User: The target is the Rho termination factor N-terminal domain-containing protein from Ruegeria.

Target sequence: MGQKSIKILVTAAFSFEGAIRTPGQTLTVPEDLAKNLFERGRAELANGGEDVDKPLDEMTVAELRDLAKEYEIDGADKMKKPELIDAIEAAEDD

Starting nanobody, numbered sequentially along the chain: QVQLVESGGGLVQAGGSLRLSCAASGSRLRYLDMGWYRQAPGKQRELVAAIIRPRTTIYADSVKGRFTLSRDNAKNTVYLQMNSLKPEDTAVYYCNVNSRGRYWGQGTQVTVSS

A model of the two together, with the target as the first chain:
Amino acid sequence: MGQKSIKILVTAAFSFEGAIRTPGQTLTVPEDLAKNLFERGRAELANGGEDVDKPLDEMTVAELRDLAKEYEIDGADKMKKPELIDAIEAAEDD
Amino acid sequence: QVQLVESGGGLVQAGGSLRLSCAASGSRLRYLDMGWYRQAPGKQRELVAAIIRPRTTIYADSVKGRFTLSRDNAKNTVYLQMNSLKPEDTAVYYCNVNSRGRYWGQGTQVTVSS
């Protein structure tokens, strides 16, 4: 079983995969390593990326389906855009 | 632009509880990775608790079982419930939200007296 990966921002140097990672770099690491780095003050959560704040009605159907997967919404592959938006908004109420 | 307002800090005796709040505007917290960090004088800022999209919640080992992170999407607010507080928990606590950029609140002081 693979470990989940977390995108981190380096805040103090450490060695990973044969290279020294330096403050300001962003990389993706296994969750257990990320937790260790967070607790030791060597990394922090990275930003979400360019499109993370995009309004739902500006997202493509493909983007909405990907987001719906993150919420584990059943049947998202078969939903049209308005249905996807409604389902995602309903999941946000939780 | 994301704006964050922390509240709920203060002075409490060891063994007591506090609930920190971080109210956000300019973005929906539901879509975003967020974390509570703390920094004591002379120490590096460290992550205390985080929600990582889609549903991952992580806690520092030093607070696991004592602190609980939760989110109220209707109020666009995240909470850190801090129970069984220890003098070692004394720090400025910062809310961090990670949208296109990394956004920080002003910090709220938590002081735990023995």

Advisor: All structures and binding effects here are model predictions, so experiments might show something different.

User: What happens with asparagine in place of Ser99, in the nanobody's CDR3?

Advisor: Computed binding goes down sharply. Ser99 makes a backbone-to-backbone hydrogen bond with the target's Gly48, while the new design has no reliable pose. Asparagine offers the same backbone groups, so the side chain may matter indirectly, through the loop's shape.

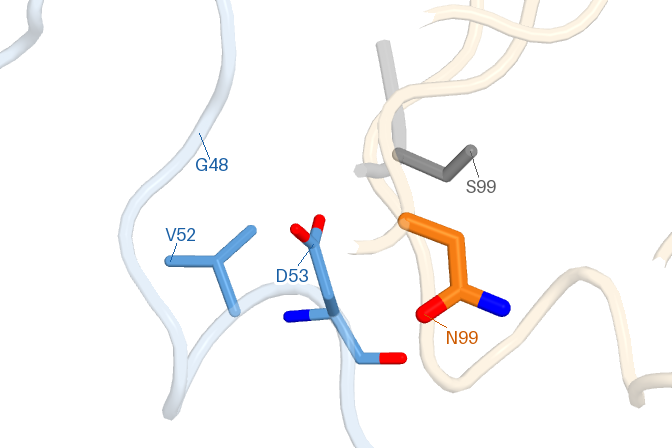
Asparagine in place of Ser99 near Gly48, Val52 and Asp53, with the old side chain gray, the new one orange and target residues blue. Each close-up shows one of several predicted models, with close polar atoms joined by dashes; the description keeps to bonds found in a majority of the models.

User: What about aspartate in place of Tyr31 in CDR1, phenylalanine in place of Ile58 in CDR2, and aspartate in place of Ser99?

Advisor: This design ranks far lower, and its placement is uncertain. In the parent, Tyr31 rests against the target's helical Leu67 and Glu92, and Ile58 against Lys35 and Phe38. Aspartate near Glu92 could be repelled, but no swap can be blamed individually.

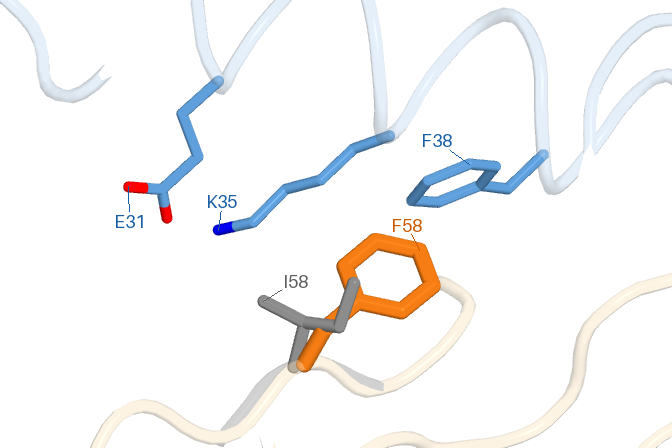
Phenylalanine in place of Ile58, overlaid on the parent's pose near the target's Glu31, Lys35 and Phe38.

User: And lysine in place of Arg28 and phenylalanine in place of Tyr31, both in CDR1, with asparagine in place of Arg55 in CDR2?

Advisor: The set is predicted to be very damaging. Arg28 forms a salt bridge with the target's Glu92, which Tyr31 also touches, while Arg55 has no consistent partner. Lysine keeps the charge and phenylalanine the ring, yet no dependable pose emerges to explain the loss.

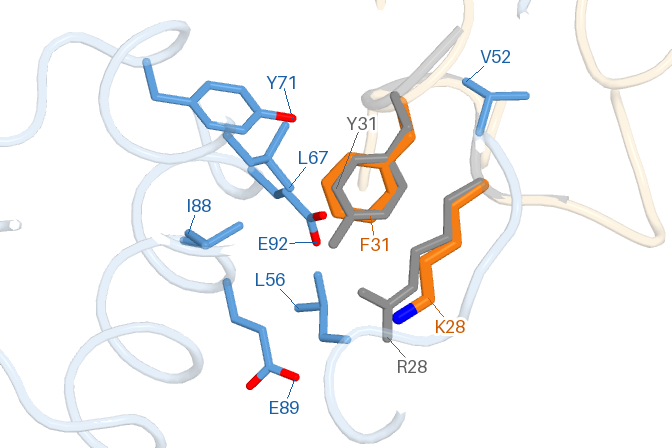
Phenylalanine in place of Tyr31 and lysine in place of Arg28, overlaid on the parent's pose near the target's Leu67, Tyr71 and Glu92.

User: How does phenylalanine in place of Leu32, in CDR1, fare?

Advisor: It is predicted to bind more weakly. Leu32 lies against Val52 in a target loop. A rigid ring may fit there less well, though the new contacts cannot be trusted enough to tell.

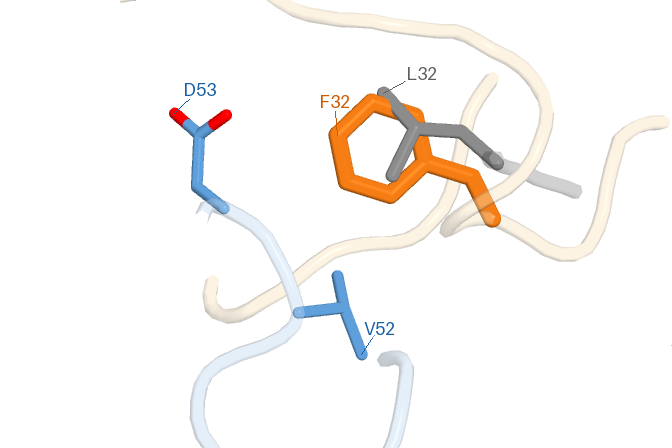
Phenylalanine in place of Leu32, beside the target's Val52 and Asp53.

User: Suppose we put arginine in place of Tyr31, glycine in place of Arg55, and asparagine in place of CDR3's Arg100?

Advisor: The design ranks lower, with no settled pose. Besides altering the contact with the target's Leu67 and Glu92, it changes Arg100, which touches Glu50 and bonds through its backbone to Asn47. Losing two arginines near an acidic surface may outweigh gaining one, but the effects are not separated.

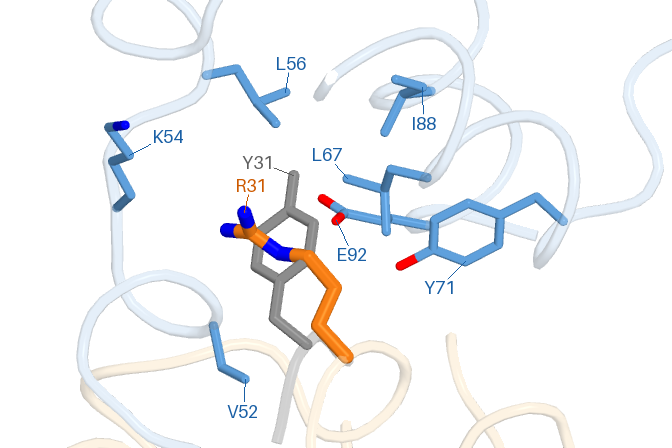
Arginine in place of Tyr31, near the target's Leu56, Leu67 and Glu92.

User: What does threonine in place of Ser99 do?

Advisor: Computed binding falls a long way. Threonine keeps the hydroxyl and adds only a methyl group, yet the arrangement with the backbone bond to the target's Gly48 is no longer predicted with confidence. As with asparagine, the loop's shape may be disturbed.

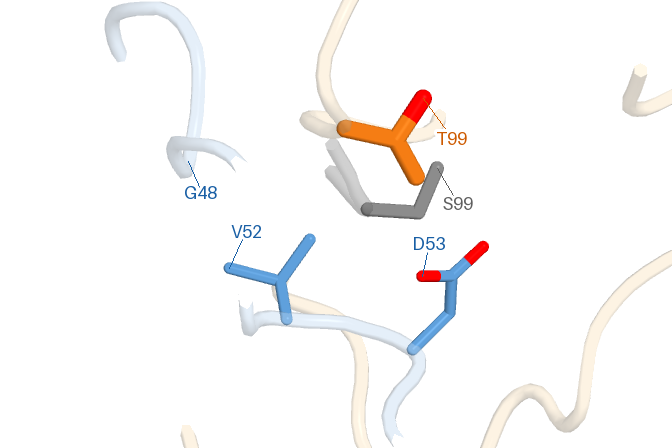
Threonine in place of Ser99, near the target's Gly48, Val52 and Asp53.

User: And methionine in place of Ala50, in CDR2?

Advisor: That is predicted to be highly damaging. Ala50 only grazes Leu45 on a target strand, but light contact need not mean spare room. Methionine may crowd the strand, although no trustworthy pose confirms it.

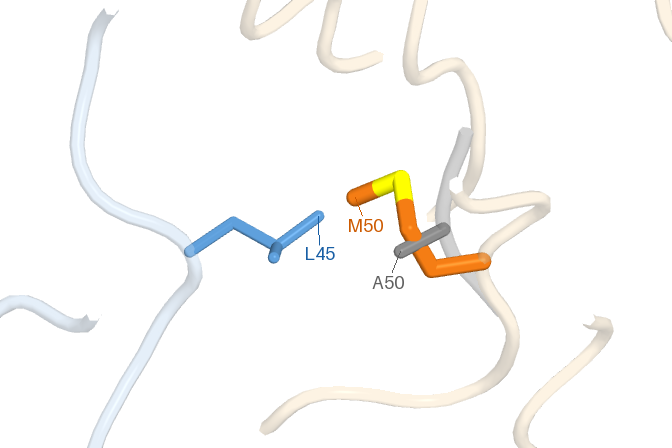
Methionine in place of Ala50, beside the target's Leu45.

User: What about isoleucine in place of Leu32, arginine in place of Ser99 and glutamate in place of Arg100?

Advisor: Together they rank far lower and leave the docking unresolved. The parent's residues meet one stretch of the target, at Val52, Gly48, Asn47 and Glu50. Glutamate could repel Glu50, and replacing Ser99 has already proved costly, so several causes are plausible.

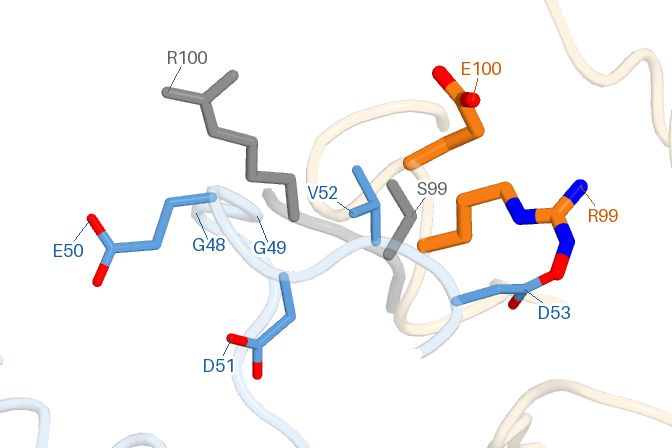
Arginine in place of Ser99 and glutamate in place of Arg100, along the target's Gly48 to Asp53.

User: What does arginine in place of Tyr31 do by itself?

Advisor: Computed binding goes up, and this design becomes the parent. Arginine keeps tyrosine's packing against the target's Leu67 and Glu92, and adds contact with Leu56, a hydrogen bond to the Lys54 backbone and a salt bridge with Glu92. Its long stem and charged tip seem to suit a patch that is both hydrophobic and acidic.

Elsewhere, the binder's Arg55 bonds to the target's Ala91 backbone, Asn73 bonds to Asp93 and Ala50 settles against Leu45, while Arg100 loses its bond to Asn47. The earlier setback with Arg31 therefore points to the accompanying swaps at 55 and 100.

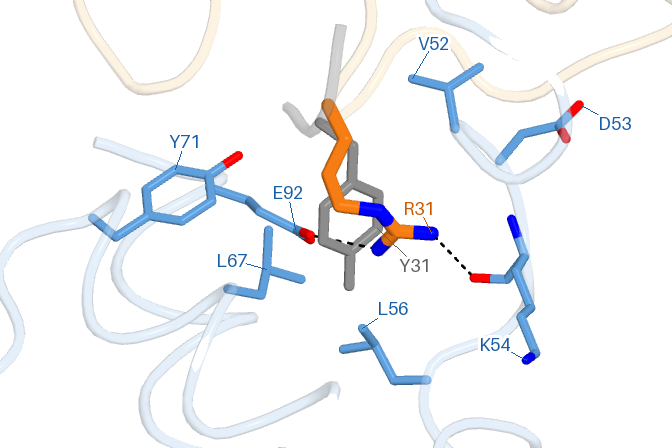
Arginine in place of Tyr31, near the target's Lys54, Leu56, Leu67 and Glu92.

User: How about glutamine in place of Ala50, with phenylalanine in place of Asn98 and glutamine in place of Gly101 in CDR3?

Advisor: The design is predicted to bind much more weakly. Ala50 sits against the target's Leu45, Asn98 lies along Ala46 and Asn47 with a backbone bond to Gly48, and Gly101 brushes Asn47. Every swap adds bulk along this segment, so crowding is possible, but the resulting pose is uncertain.

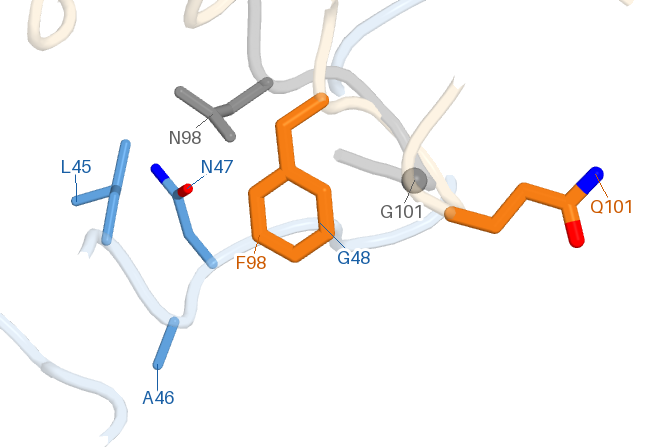
Phenylalanine in place of Asn98 and glutamine in place of Gly101, near the target's Leu45 to Gly48.

User: And asparagine in place of Asp33, in CDR1?

Advisor: It ranks lower. Aspartate skims the target's Leu45, and asparagine only skims Leu45 through Gly48. The binder's Ile58 gains contact with Ile6 and Glu31, and Asn98 bonds to the Leu45 backbone, but Asn73 loses its bond to Asp93 and Arg102 leaves Ala46. This mixed exchange does not clearly explain the drop.

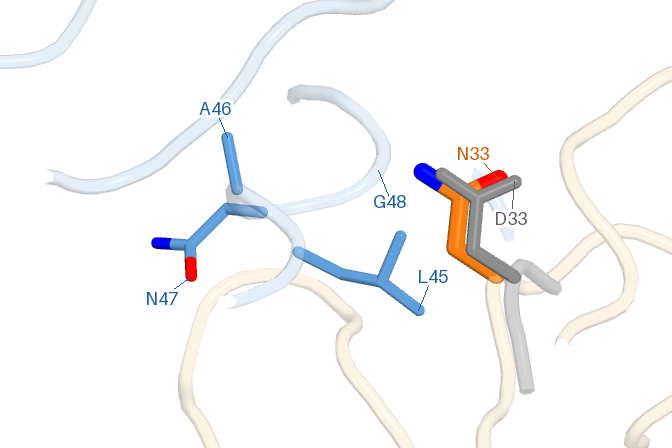
Asparagine in place of Asp33, beside the target's Leu45, Ala46, Asn47 and Gly48.

User: What follows from tyrosine in place of Arg31, threonine in place of Ile58, and lysine in place of CDR3's Asn96?

Advisor: Computed binding drops steeply, with no convincing pose. Tyrosine gives up the salt bridge to the target's Glu92, undoing an earlier gain. Threonine offers less hydrophobic surface to Lys35 and Phe38, and lysine puts a charge where Asn96 grazes Leu45, but their shares are unknown.

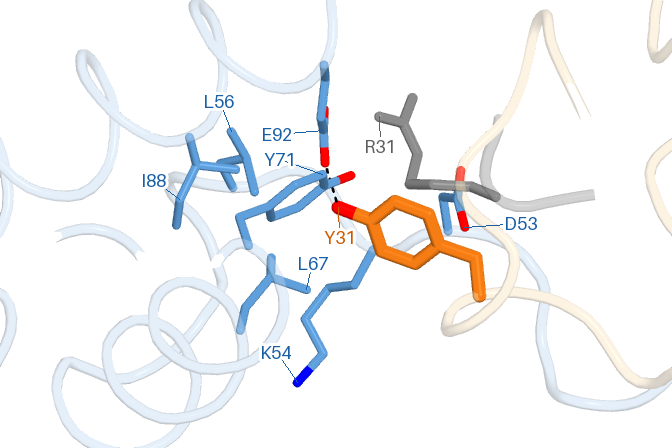
Tyrosine in place of Arg31, near the target's Lys54, Leu56, Leu67 and Glu92.

User: What about asparagine in place of Arg102, in CDR3?

Advisor: It is predicted to be severely damaging, and the placement becomes unreliable. Arg102 forms a salt bridge with the target's Glu44, bonds to the Leu45 backbone and lies against Leu9, Ala46 and Asn47. Short, neutral asparagine probably cannot replace those contacts in this parent.

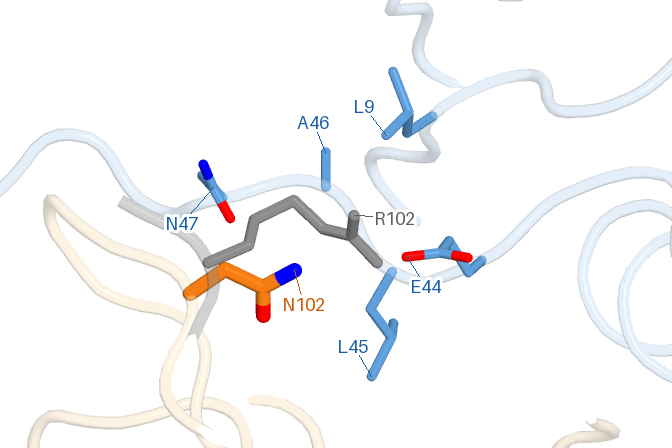
Asparagine in place of Arg102, near the target's Leu9 and Glu44 to Asn47.

User: And asparagine in place of each of Asp33, Arg100 and Arg102?

Advisor: This design is predicted to bind much more tightly and becomes the parent. Asn33 now packs against the target's Leu45 and Asn47, bonds to the Ala46 backbone, and uses its own backbone to bond to Asn47. Asn100 gives up Glu50, and Asn102 only brushes Leu9 and Glu44.

CDR1 also engages further: Arg28 bonds to the target's Asp53, Arg31 bonds to the Val52 backbone and Leu32 meets Asn47. Contacts are lost between Arg30 and Glu92, Ala50 and Leu45, and Pro54 and Glu70.

The swaps at 33 and 102 each ranked lower alone, so the gain belongs to the combination. Perhaps shorter CDR3 side chains let the target's loop settle against CDR1, where a neutral amide can bond to it.

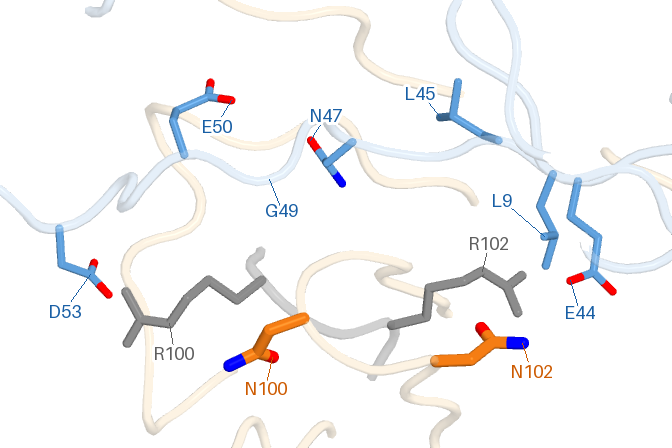
Asparagine in place of Arg102 and Arg100, near the target's Leu9, Glu44, Asn47 and Glu50.

User: What happens with leucine in place of Arg30 and glutamate in place of Asn33 in CDR1, plus arginine in place of Ile52 in CDR2?

Advisor: The design ranks far lower and cannot be placed with confidence. Arg30 only grazes the target's Tyr71 and Glu92, but Asn33 bonds to Ala46 and Asn47, and Ile52 nestles against Lys4, Ile6 and Leu45. Glutamate lacks the amide's hydrogen-bond donor, and arginine brings positive charge toward Lys4, so either could contribute.

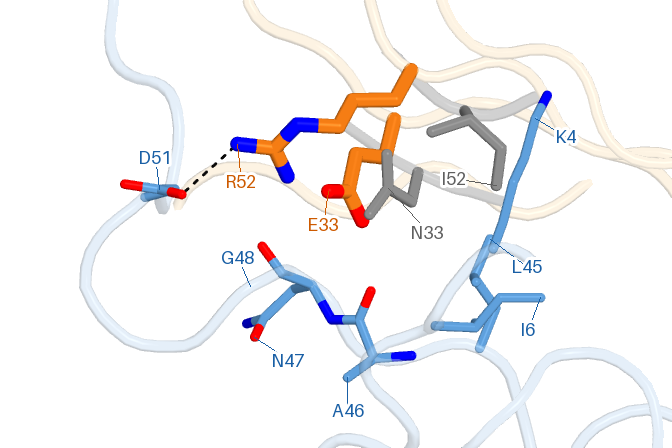
Glutamate in place of Asn33 and arginine in place of Ile52, near the target's Lys4, Ile6, Leu45, Ala46 and Asn47.

User: How about phenylalanine in place of Ile52, alanine in place of Pro54 in CDR2, and methionine in place of Ser99?

Advisor: Computed binding goes down heavily. Phe52 keeps the target's Ile6 and Leu45 but loses Lys4. Pro54 rests on Tyr71, Ala91 and Glu92, whereas alanine merely brushes Glu70 and Tyr71. Met99 reaches Val52, where serine only grazes Asn47.

The binder's Ala50 and Arg53 gain packing, but Arg31 loses its bond to the target's Val52, Asn33 its packing on Asn47, and Tyr37 its packing on Glu44. The new contacts apparently fail to offset these losses, though no swap is isolated.

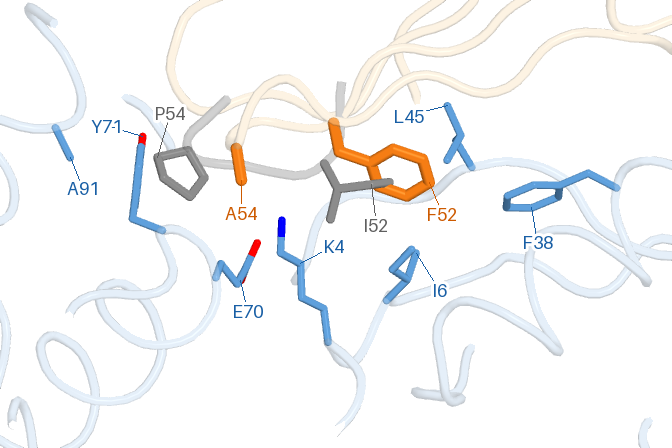
Phenylalanine in place of Ile52 and alanine in place of Pro54, near the target's Ile6, Leu45, Glu70 and Tyr71.

User: Which design is best overall?

Advisor: The one with arginine in place of Tyr31 and asparagine in place of Asp33, Arg100 and Arg102. It ranks far above the start, with a confidently predicted interface.

Final sequence: QVQLVESGGGLVQAGGSLRLSCAASGSRLRRLNMGWYRQAPGKQRELVAAIIRPRTTIYADSVKGRFTLSRDNAKNTVYLQMNSLKPEDTAVYYCNVNSNGNYWGQGTQVTVSS

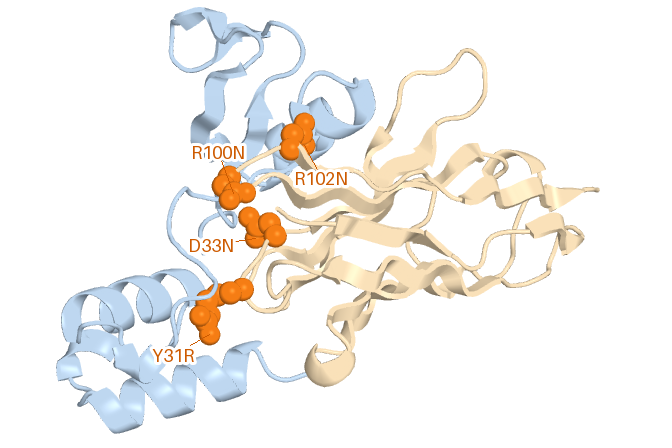
The whole final complex, with the target pale blue, the binder pale orange and side chains that differ from the start as orange spheres.

User: What does this target want from a binder?

Advisor: The predictions favor a CDR1 that follows the target from Leu45 to Lys54. Position 31 suits arginine, which packs on Leu56 and pairs with Glu92. Leucine at 32 covers Val52, and asparagine at 33 bonds to Ala46 and Asn47, though it is favored only alongside the asparagines at 100 and 102.

In CDR2, the best model has hydrophobic Ile52 against the target's Ile6 and Leu45, Pro54 against Tyr71, and Arg53 paired with Glu50 and Glu70. The framework contributes too, with Tyr37, Arg45 and Trp104 around the target's Glu44, Leu47 on Phe38, and Arg71 and Asn73 at Asp94. Most of these roles are read from the structure and not tested singly.

The predictions argue against bulk at 50, phenylalanine at 32, replacing Ser99, and removing Arg102 alone. Positive charge appears useful where it meets a specific acidic partner, and swaps along the target's Leu45 to Glu50 are best judged in combination.